# A two-helix minibinder against OsmC

The surface we are looking at belongs to the osmotically inducible protein OsmC from Cytophagia. It begins on a helix where glutamates sit among hydrophobic side chains, then continues across a loop to the start of a strand. An 85-residue minibinder lays its two helices over this patch.

The target sequence, which may be one domain of the protein: MKTVESKYLGGLRTSSVHLKSKNTYQTDAPIDNNGKGETFSPTDTVATALGACMMTVMAIAGEKKGFDMSGMHLATEKVMSANPRRIAALKVDFYWDDCPLNDEQKEWIKEIGLNCPVALSLHPELKQEISFHF

The starting binder: GEREQRLADLLELLSLKITRLTNVIERASAVIGEIIREGIEHPERGEEIKARLIDITRYRGERITSILREMARVIREIIEVIEAA

Every structure and binding effect here is computed, and none is measured.

At the outset, the binder's first helix runs along the target's E104, E107, W108, E111 and I112, then reaches the loop around P124. Its second helix mainly covers the target's P124 to Q128. At each step, we make one mutation in the binder and compare the result with the running best, which is initially the starting design.

## 1. D55I

For the D55I variant, we'd expect binding to be on par with the running best's. D55, on the binder's second helix, forms a salt bridge with the target's K127, whereas isoleucine holds no lasting contact. Nearby, binder R60 settles against target P124, and binder R27 loses its hydrogen bond to the target's H123 backbone. The salt bridge seems dispensable, but removing it gains nothing, so D55 stays.

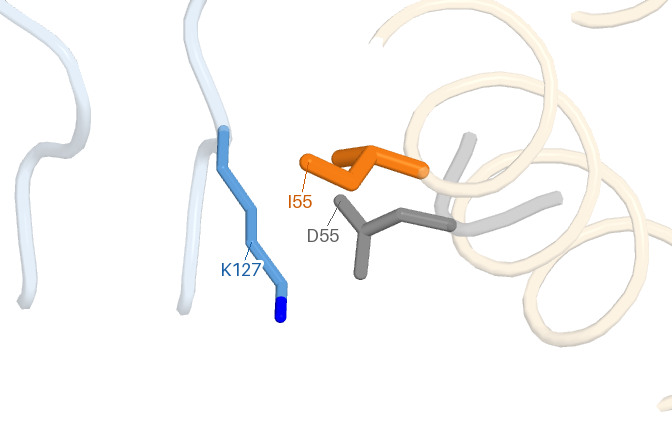
D55I near target K127, with the old side chain in gray, the new one in orange and the target's residues in blue. Throughout, dashed lines are the polar contacts of just the one model drawn; a bond that most other predictions lack is treated as absent in the text.

## 2. E12F

Here is the binder carrying E12F, which is predicted to underperform the running best in binding the target. E12, on the first helix, lies against the target's W108 and hydrogen-bonds to it. With phenylalanine, the complex cannot be modelled reliably, so we have no new contacts to read. Losing the hydrogen bond is one plausible cause, and we keep E12.

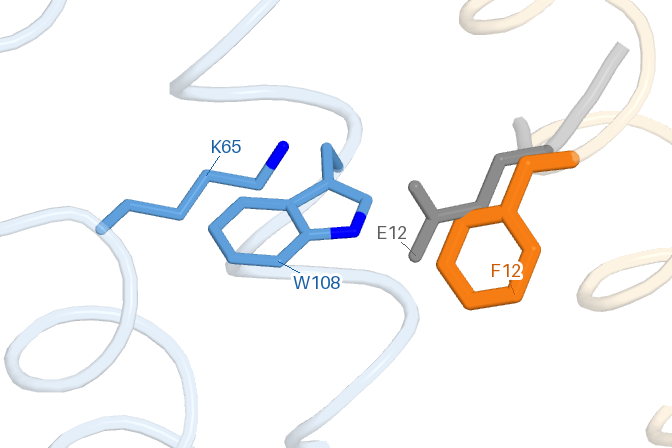
E12F with target K65 and W108.

## 3. L16Y

With L16Y, affinity for the target will probably decrease. L16, a turn further along the first helix, rests against the target's E111 and I112. The tyrosine variant has no dependable predicted placement on the target. A large, rigid ring may simply not fit where leucine does, and L16 remains.

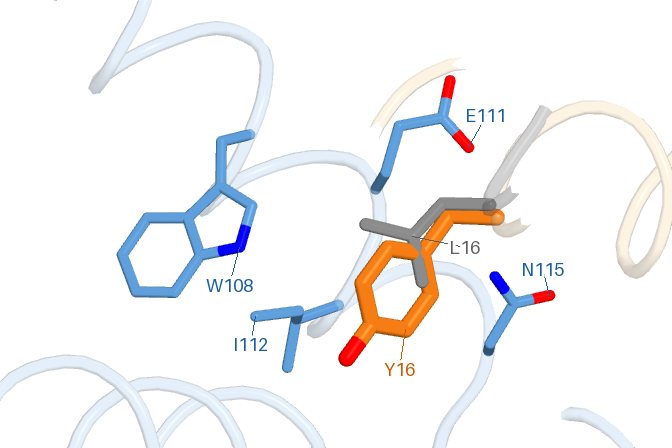
L16Y with target W108, E111, I112 and N115.

## 4. E12Y

For E12Y, we'd expect weaker binding than the running best's. Unlike phenylalanine, tyrosine offers a hydroxyl that could in principle replace glutamate's hydrogen bond to the target's W108. Yet the modelled complex is again too uncertain to interpret. Both rings add bulk and remove a negative charge, and either change could be responsible. We stay with glutamate.

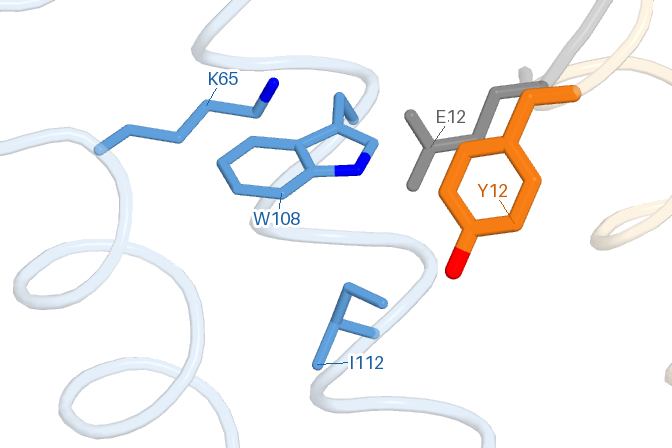
E12Y with target K65, W108 and I112.

## 5. V24E

The binder carrying V24E is predicted to outperform the running best. Neither valine nor glutamate at this first-helix position keeps in contact with the target. Elsewhere, binder R63 gains a hydrogen bond to the target's Q128 backbone, while binder E12 stops resting against target W108. The effect may be indirect, and the contacts do not establish its cause. We carry V24E forward.

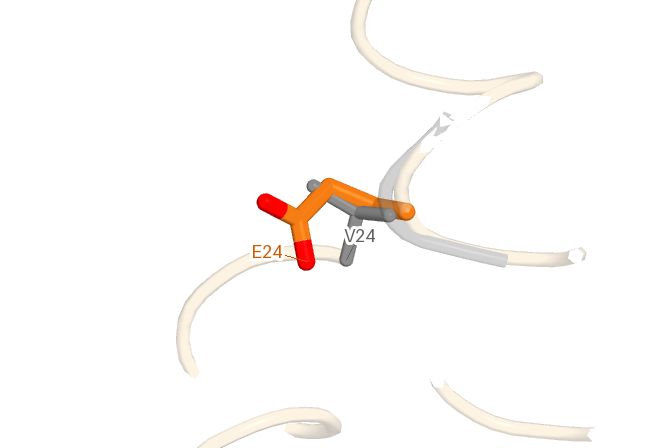
V24E, with no target residue close enough to draw.

## 6. S15E

With S15E, affinity will probably stay put. Position 15 adjoins L16 on the binder's first helix, but neither serine nor glutamate engages the target consistently. The added charge appears to find no partner there, and we keep S15.

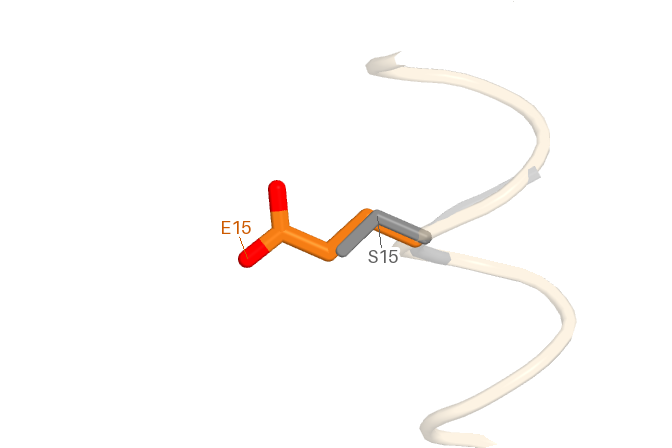
S15E, with no target residue near enough to show.

## 7. Y59Q

For Y59Q, we'd expect binding to fall below the running best's. Y59, on the second helix, lies against the target's K127 and hydrogen-bonds to the backbone of its Q128. Glutamine only grazes K127. Binder D55 also loses its salt bridge to K127, and binder R63 its bond to Q128. This suggests that the ring, a broad surface for lysine's hydrocarbon chain, helps hold the neighbouring contacts in place. Y59 stays.

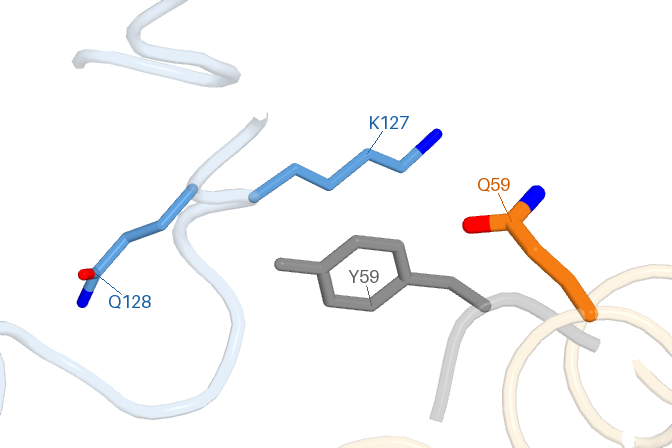
Y59Q with target K127 and Q128.

## 8. E77I

Here the binder carries E77I, and it is predicted to bind better than the running best. E77, late in the second helix, puts a negative charge close to the target's E104. Isoleucine is neutral and only brushes that glutamate, while binder D9 gains a salt bridge with target K65. With so little new packing, relief of charge repulsion is the likelier explanation. E77I joins V24E in the running best.

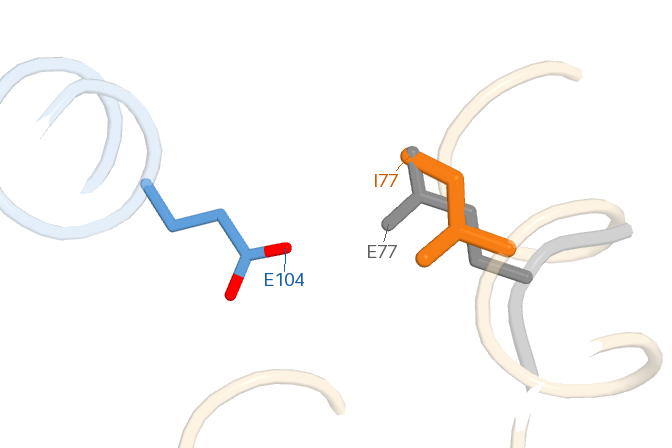
E77I with target E104.

## 9. I78M

With I78M, predicted affinity holds about level. One position further along the second helix, we exchange one hydrophobic side chain for another, and neither makes a persistent contact with the target. We keep I78.

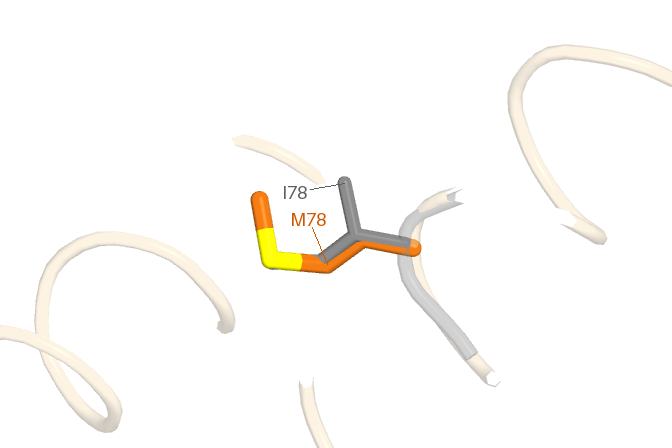
I78M, with no target residue close enough to draw.

## 10. L16F

For L16F, we'd expect weaker binding than the running best's. In the current design, L16 meets the target's E111 and I112 and makes a backbone hydrogen bond to its N115. Phenylalanine keeps the packing and reaches target W108 too, but the hydrogen bond goes, as does a salt bridge that binder E12 by now makes with target K65. Taken with L16Y, this suggests that a ring here disturbs how the helix sits. We retain leucine.

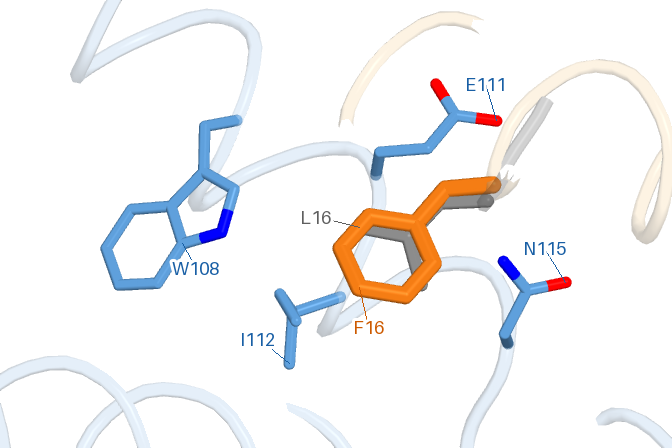
L16F with target W108, E111, I112 and N115.

## 11. G46A

The binder carrying G46A is predicted to match the running best. Position 46, early in the second helix, stays clear of the target with either residue. Alanine generally suits a helix better than glycine, and binder R20 gains packing against target E111, but no clear advantage follows. G46 remains.

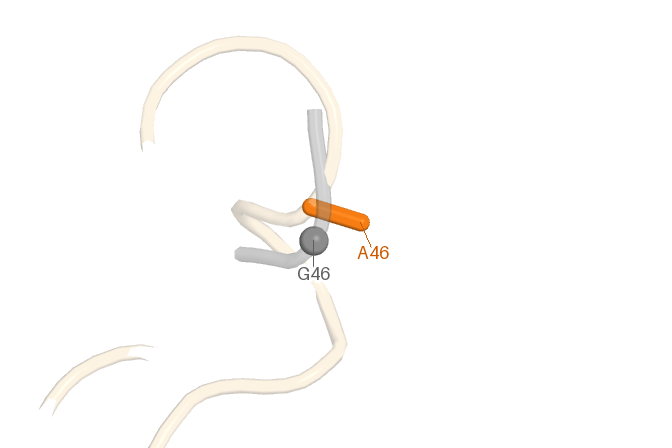
G46A, with no target residue near enough to show.

## 12. R60Y

With R60Y, affinity will probably increase. R60, on the second helix, rests against the target's P124 and hydrogen-bonds to its backbone, and tyrosine preserves both interactions. On the first helix, binder L13 gains packing against target W108, and binder R20 against target E111. Aromatic rings often sit well on proline, and a stiffer side chain may seat the whole binder more snugly, though that is an inference. We carry R60Y forward alongside V24E and E77I.

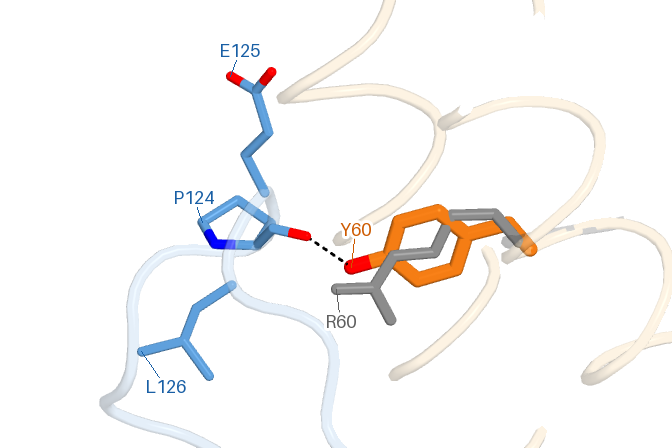
R60Y with target P124, E125 and L126.

## 13. K17H

For K17H, we'd expect binding to be weaker than the running best's. K17, on the first helix, lies against the target's E107 and E111 and forms salt bridges with them. Histidine still touches both, but offers hydrogen bonds instead. Binder R20 gains contact with target N115, while binder L13 leaves target E111 and binder L16 loses its bond to N115. This acidic patch probably prefers lysine's full positive charge to a shorter, mostly neutral ring. K17 stays.

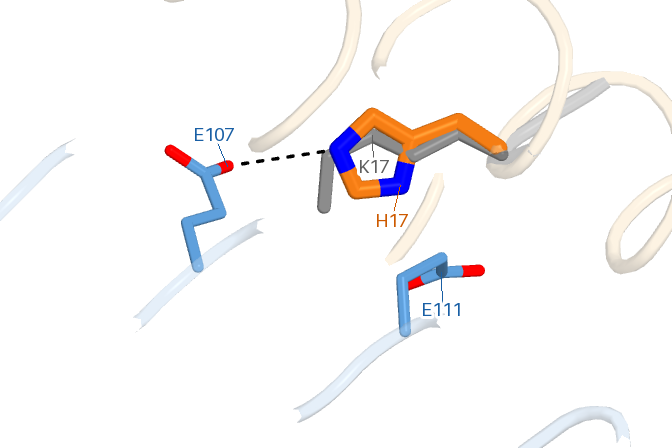
K17H with target E107 and E111.

## 14. R27Y

Here is the binder with R27Y, which is predicted to bind less well than the running best. From the first helix, R27 hydrogen-bonds to the target's backbone at L120, L122 and H123, and lies against its P124. Tyrosine touches L120 and P124, but keeps only the hydrogen bond to L120. Binder E12 also loses its salt bridge with target K65. Arginine's branched tip can serve several carbonyls at once, which a lone hydroxyl presumably cannot replace. We keep R27.

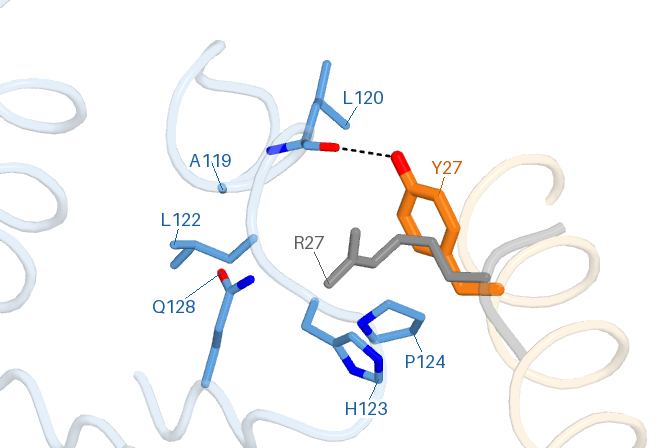
R27Y with target A119, L120, L122, H123, P124 and Q128.

## 15. E34G

With E34G, affinity will probably change little. E34, late in the first helix, has only a glancing contact with the target's H123, and glycine gives that up. The contact seems to contribute little, and with no gain in sight we leave E34 in place.

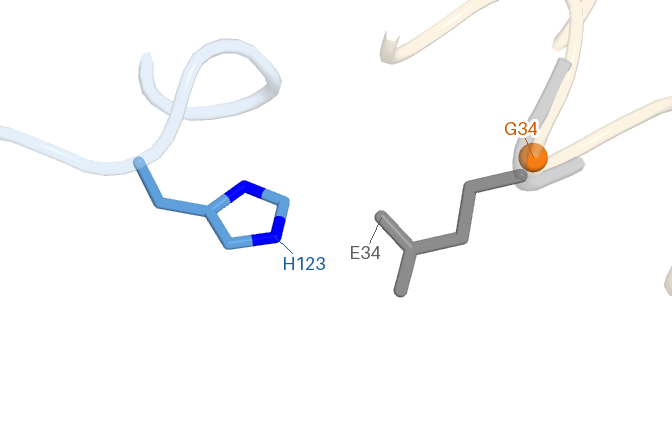
E34G with target H123.

## 16. L13I

For L13I, we'd expect binding much like the running best's. L13, on the first helix, nestles against the target's E107, W108 and E111, and isoleucine keeps the first two. Binder E12 regains packing on target W108, and binder E34 hydrogen-bonds to target H123. Against that, binder D9 loses its salt bridge with target K65, and binder R20 its packing against target E111. These changes appear to balance, and L13 stays.

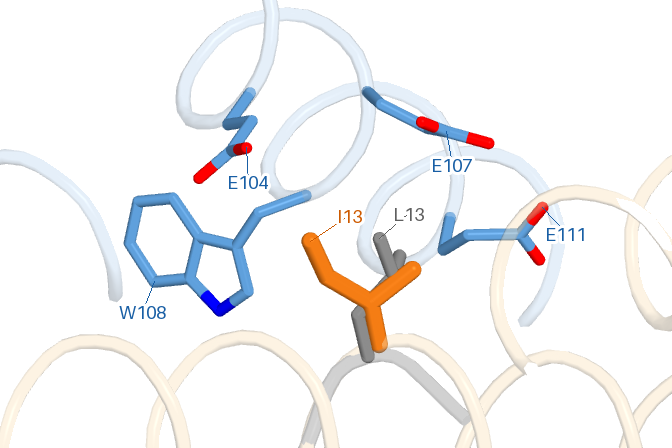
L13I with target E104, E107, W108 and E111.

## What this surface asks of a binder

The best design overall combines V24E, E77I and R60Y. It is predicted to bind far better than the starting design, and its interface is modelled with confidence.

Its sequence: GEREQRLADLLELLSLKITRLTNEIERASAVIGEIIREGIEHPERGEEIKARLIDITRYYGERITSILREMARVIRIIIEVIEAA

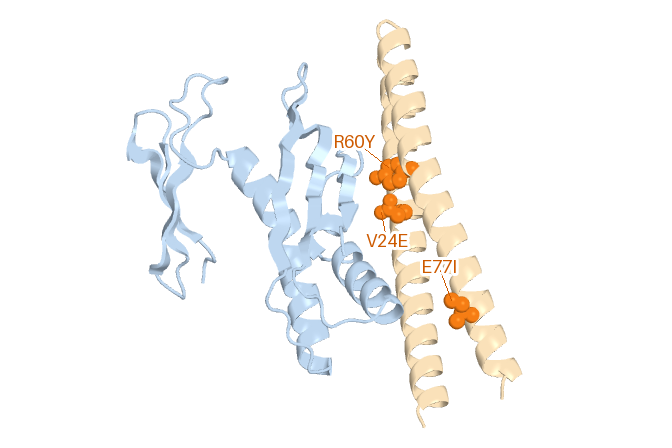
The whole final complex, with the target in pale blue, the binder in pale orange and the side chains that differ from the start as orange spheres.

Along the target's acidic helix, the predictions favor a positive charge at binder position 17, facing E107 and E111. Binder R6, R20 and R73 also pair with these target glutamates or with E104, though we have not varied them. They favor a neutral residue over glutamate at binder position 77, near target E104. Binder E70 still sits close to target E107 and E111, and removing that charge remains untested.

Around the target's W108 and I112, the predictions favor leucine at binder position 16, leucine or isoleucine at 13, and glutamate at 12, which reaches both W108 and K65 on the target.

At the target's loop and strand, they favor side chains that both pack and donate hydrogen bonds to the backbone: arginine at binder position 27, and tyrosines at 59 and 60. They also favor glutamate at 24, for reasons the contacts leave open. The substitutions tried at binder positions 15, 34, 46, 55 and 78 make little predicted difference.

Finally, the predictions argue against aromatic rings at binder positions 12 and 16, and against giving up the charge at 17, the ring at 59 or arginine's backbone hydrogen bonds at 27.